Client: The target is flavin mononucleotide-binding protein: MTDLTTSAIERVLRNNYLGHLAYLWQGKPYLIPITYYFDPADNTIVSYTSDGHKINAMRNNNSVTVQVEEIQSMFNWESAMVHGTFEELEGNIAKQKLHLFTEGVKSIIRRKERREVEFINEFSSKLYERGNPIVYQVKILEISGKRRET

My starting minibinder is: DEALERLSPEERARLRAYIEELLRALDEGDREGVRELYEERMPPFLSADDRAELFSALIGFLAFGDEEARQAAKASMEELQARLEAVERRRQ

Consultant: Every structure and outcome here is computed, with no lab measurement behind it.

Client: In the first trial, does E39D+F64M on the binder tend to improve or spoil binding?

Consultant: It tends to spoil predicted binding. Binder E39 forms a salt bridge with target R130, and F64 rests against target A94, K95 and L98. Aspartate shortens the reach and methionine gives up the ring, but the variant can't be placed reliably, so either could be responsible. The start remains the reference.

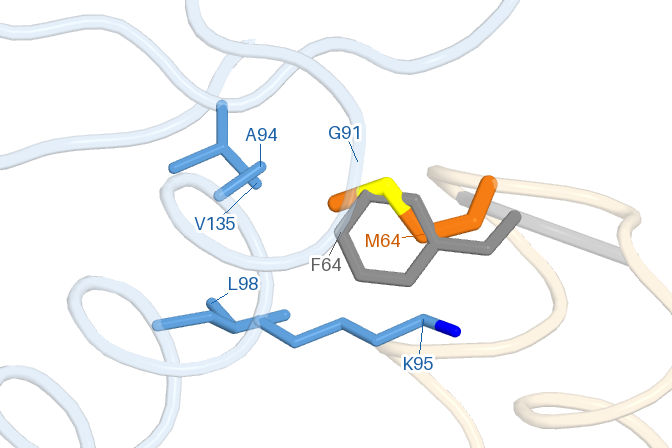
F64M near target A94, K95 and L98, with the old side chain gray, the new one orange and target residues blue. Only one of the repeated predictions is pictured each time, with dashes for its possible hydrogen bonds; the text goes by what most predictions agree on, which may be fewer bonds.

Client: Does E39Q+F64Q make it bind better?

Consultant: No, predicted binding is far worse, and no dependable pose emerges. Glutamine removes the charge facing target R130 and puts a polar amide against the largely nonpolar patch around target L98. Both plausibly hurt, and neither is kept.

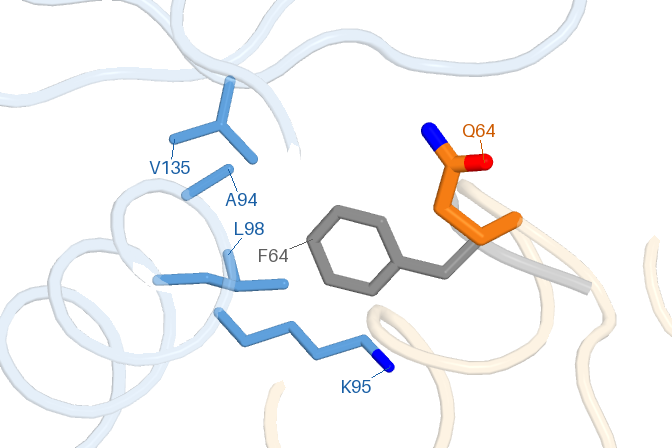
F64Q, overlaid on the reference pose, near target A94, K95 and L98.

Client: What does F55L+S56D do to affinity?

Consultant: It lowers predicted affinity sharply. Binder F55 nestles against target Y48, F101 and T102, while S56 touches target T102 and hydrogen-bonds to K106. The variant's position is uncertain, but leucine may underfill the aromatic site, and aspartate may be awkward to bury even beside a lysine.

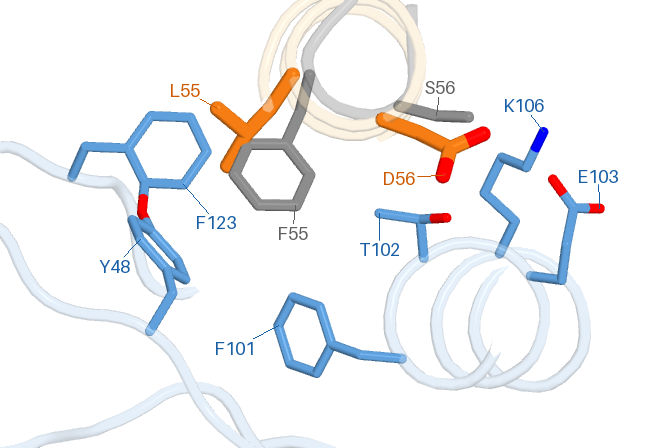
F55L+S56D, overlaid on the reference pose, near target Y48, F101, T102 and K106.

Client: Does Y38H+F55W reduce binding?

Consultant: No, predicted binding increases greatly, and this becomes the reference. Binder W55 keeps the phenylalanine's contacts, reaches target V105 and adds a hydrogen bond to target Y48. A larger ring with a hydrogen-bond donor seems to suit this site. Neither residue at binder position 38 steadily touches the target here, so W55 is the likelier cause, though it isn't isolated.

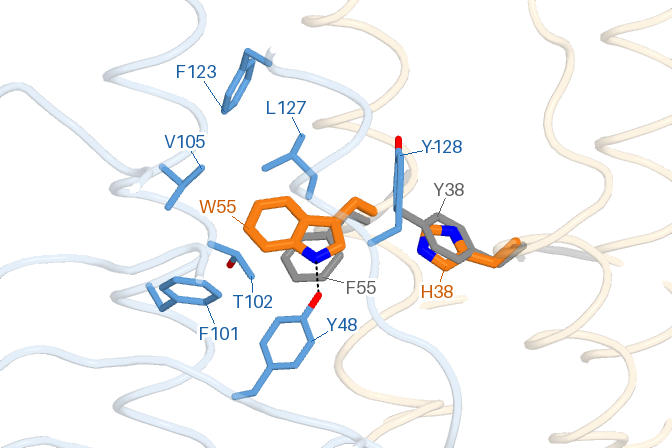
Y38H+F55W with target Y48, F101, T102 and V105.

Client: Would R51Y+S56A tend to help or harm?

Consultant: It tends to help predicted binding, and both swaps join the reference. Binder R51 has no lasting contact, whereas Y51 lies against target I120, F123, S124 and L127, a mostly hydrophobic surface suited to a ring. A56 loses the hydrogen bond to target K106 but still touches it and T102. Binder E39 also picks up target Y128, and binder A48 meets target F123. The new packing probably explains the gain.

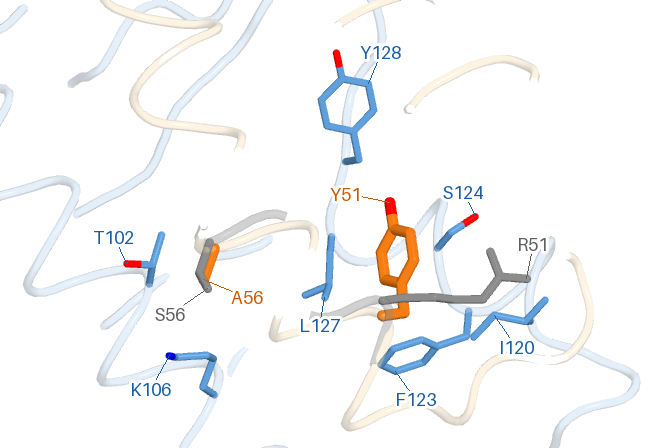
R51Y+S56A with target T102, K106, I120, F123, S124 and L127.

Client: Is binding any better with E39H+D49A?

Consultant: No, predicted binding stays about the same, so the reference stands. Binder E39 engages target Y128, R130 and G131, while H39 only grazes L127 and E129. A49 gives up the salt bridge to target R110. New contacts from binder R31 to target N132 and from binder R35 to target R130's backbone may compensate. Neither salt bridge looks indispensable.

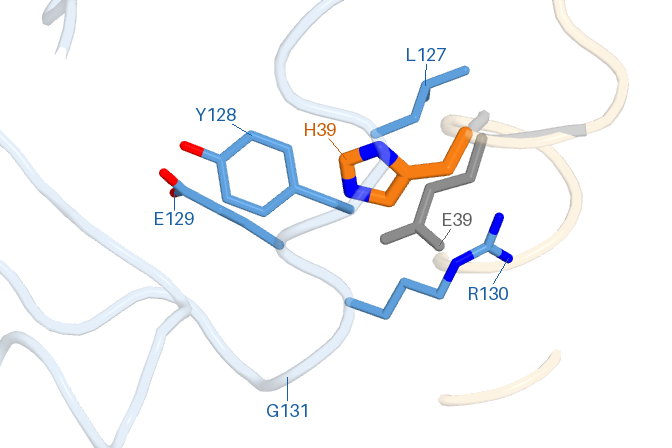
E39H beside target L127, Y128, E129, R130 and G131.

Client: How does L46N+D66S affect affinity?

Consultant: It lowers predicted affinity greatly, leaving no trustworthy pose. Both swaps are in binder loops: L46 brushes target V117 and I120, and D66 pairs with target K95. Serine cannot make that salt bridge, and asparagine might unsettle a loop that relies on a hydrophobic residue.

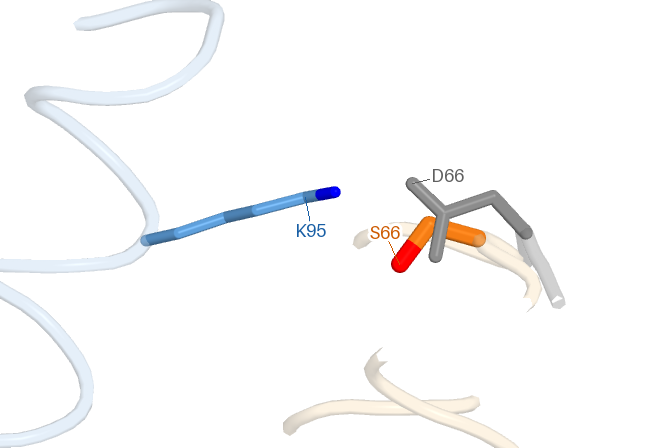
D66S, overlaid on the reference pose, near target K95.

Client: Does A3Q+S47Q weaken binding?

Consultant: Yes, predicted binding falls a long way, and the binder can't be positioned with confidence. Binder A3, in the first helix, has no steady target contact, and loop residue S47 only skims target I120. These contacts don't explain the drop.

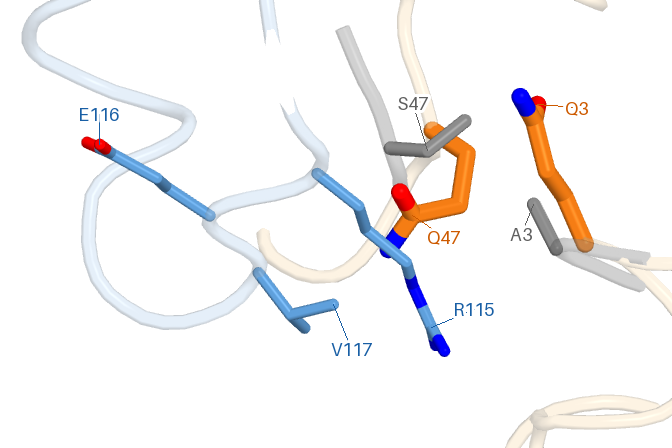
A3Q+S47Q, overlaid on the reference pose, with target R115, E116 and V117.

Client: Is A52G+F64Y likely to improve or spoil binding?

Consultant: It is predicted to spoil it badly, with no settled pose. Binder A52 lightly touches target K106, I109 and L127, and glycine could loosen the fourth helix, which carries much of the interface. Tyrosine adds a hydroxyl that may not suit the patch around target L98. Methionine, glutamine and tyrosine at 64 all appear in weaker predicted binders, though always with another swap.

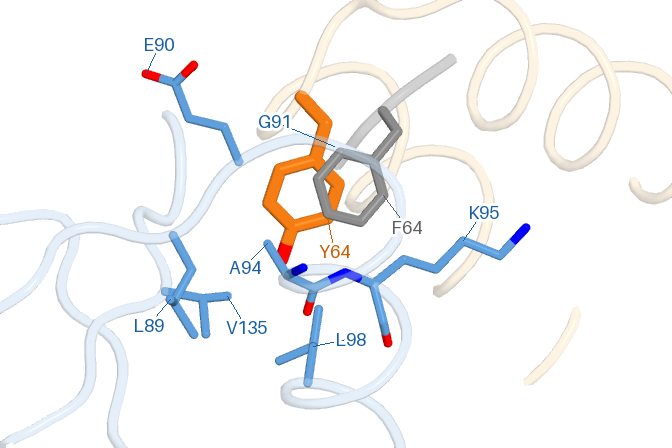
F64Y near target A94, K95, L98 and V135.

Client: Does E53D+W55F make it bind better?

Consultant: No, predicted binding is worse, and the pose shifts. Binder E53 bridges target K106 and R110, but the shorter D53 reaches only K106. F55 still touches target Y48, F101 and T102, but loses V105, L127, Y128 and the hydrogen bonds to Y48 and L127's backbone. That fits a preference for tryptophan, though D53 may share the blame.

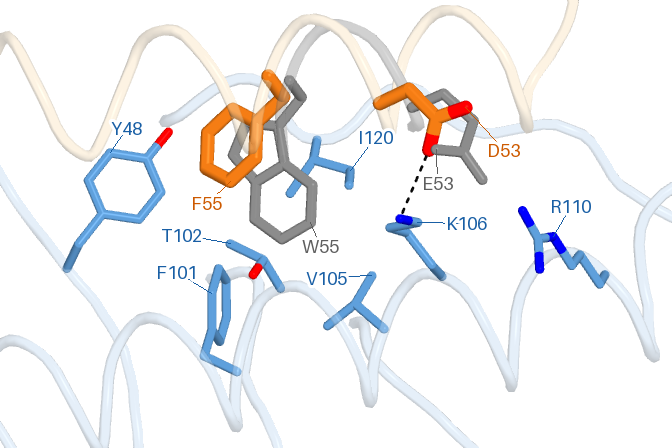
E53D+W55F with target Y48, F101, T102, V105, K106 and R110.

Client: What does F45Q+E53A do to affinity?

Consultant: It lowers predicted affinity steeply. Binder A53 loses both salt bridges and scarcely reaches target K106. Binder R35 also loses its hydrogen bonds to target G131 and N132. Neither F45 nor Q45 holds a target contact, so any effect from that loop position is probably through the binder's own shape.

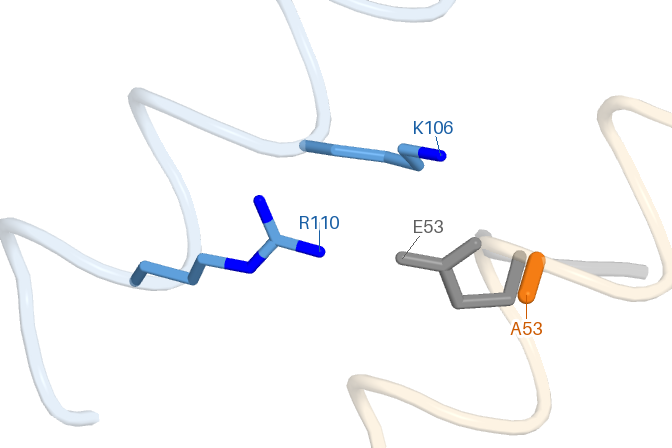
E53A near target K106 and R110.

Client: Does E39T+F45L reduce binding?

Consultant: Yes, it reduces predicted binding. Binder T39 still rests on target Y128 but loses the glutamate's salt bridge and hydrogen bonds. L45, like F45, has no steady target contact. Since the H39 variant holds up without that salt bridge, lost charge is unlikely to be the whole story. Threonine's poor fit in helices, or the smaller residue at 45, may contribute.

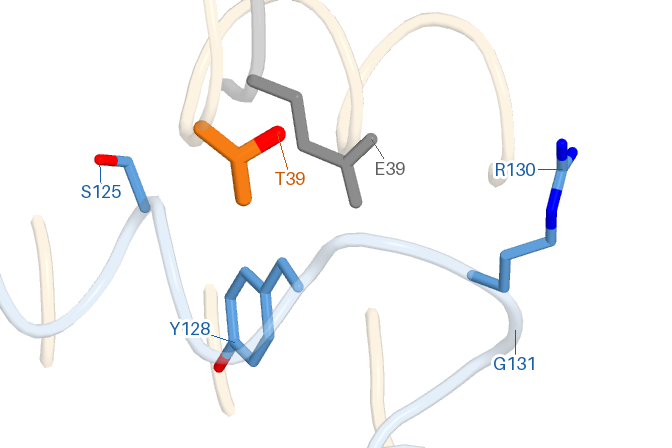
E39T near target Y128, R130 and G131.

Client: Does D49G+L62F tend to help or spoil binding?

Consultant: It tends to spoil predicted binding. Binder G49 loses the salt bridge to target R110, but so does A49 in a variant that holds steady, so glycine's flexibility is a better suspect. Binder F62 keeps target P133 and trades Y128 for L127, while binder R35 loses its hydrogen bonds. The bulkier ring may disturb the fit along this target loop.

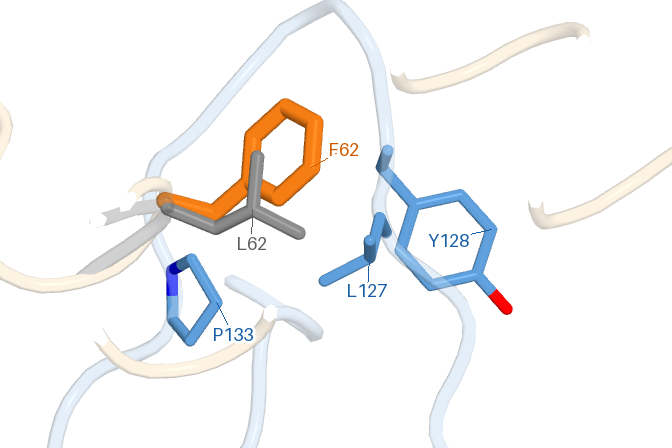
L62F near target L127, Y128 and P133.

Client: Any better with R35N+D49A?

Consultant: No, predicted binding is worse, and the binder shifts. Its R35 hydrogen-bonds to target N132 and G131's backbone, whereas the shorter N35 just brushes Y128. Binder E39 loses hydrogen bonds too, and binder E40 loses its salt bridge to target R130. D49A is tolerated alongside E39H, which points toward R35N without proving it.

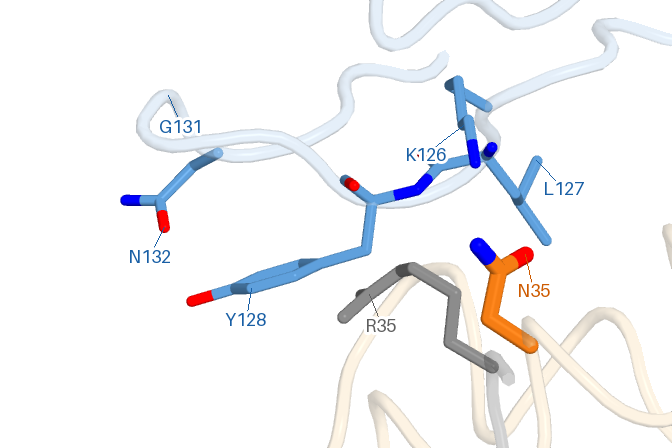
R35N near target Y128, G131 and N132.

Client: What happens to affinity with R35Y+E53W?

Consultant: Predicted affinity drops drastically, and no reliable pose forms. Binder R35 reaches target G131 and N132, and binder E53 pairs with target K106 and R110. Bulky aromatics probably suit these polar sites poorly, though the two effects can't be separated.

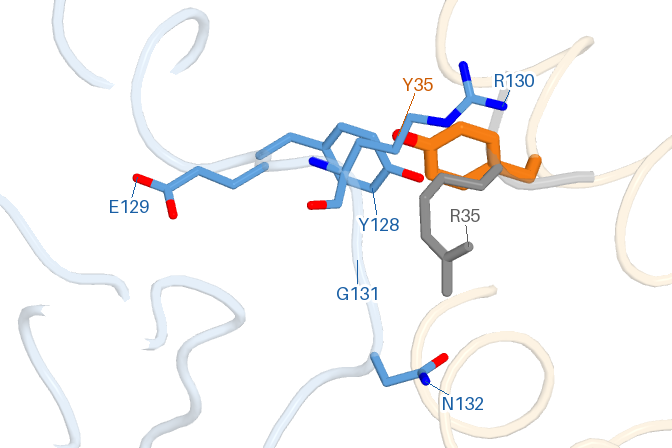
R35Y near target Y128, R130, G131 and N132.

Client: Does A3W+F45W reduce binding?

Consultant: Yes, predicted binding falls. Neither binder position steadily contacts the target before or after, yet the pose moves. Binder R35 loses its hydrogen bonds and ends up near the like-charged target R130, and binder H38 loses the contact it makes with target Y128 in the reference. The effect seems indirect, perhaps through altered packing within the binder.

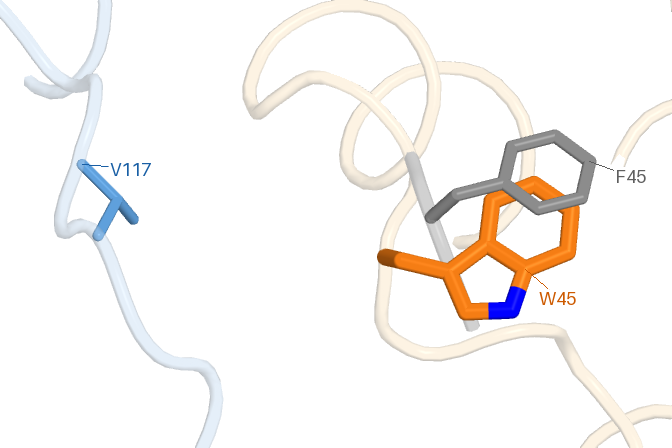
F45W near target V117.

Client: Which design is best overall, and what does this target want?

Consultant: The best carries Y38H+R51Y+F55W+S56A and is predicted to bind far better than the start, with a confidently modelled interface. Its sequence is: DEALERLSPEERARLRAYIEELLRALDEGDREGVRELHEERMPPFLSADDYAELWAALIGFLAFGDEEARQAAKASMEELQARLEAVERRRQ

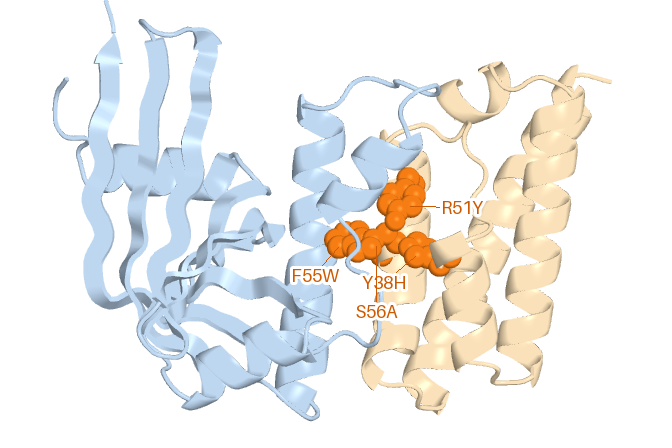
The final complex, with the target pale blue, the binder pale orange and the changed side chains as orange spheres.

Consultant: The predictions favor a hydrophobic face on the binder's fourth helix. W55 fills the site around target Y48, F101 and V105 and adds hydrogen bonds, Y51 covers target I120, F123 and L127, and a small A56 fits against target T102 and K106. Binder I59, L62 and A63 cover target P133, and F64 lies against target L98.

Around that core, they favor long charged side chains on the binder: R35 for target G131 and N132, and E53 for target K106 and R110. Binder D66 and E68 pair with target K95, while the salt bridges from binder E39 and D49 look more negotiable.

They disfavor glycine in the fourth helix, smaller residues at binder position 55, aromatics at 35 and 53, and replacing F64 or F45, even though F45 has no steady target contact. Since the swaps all come in pairs, each preference is an inference.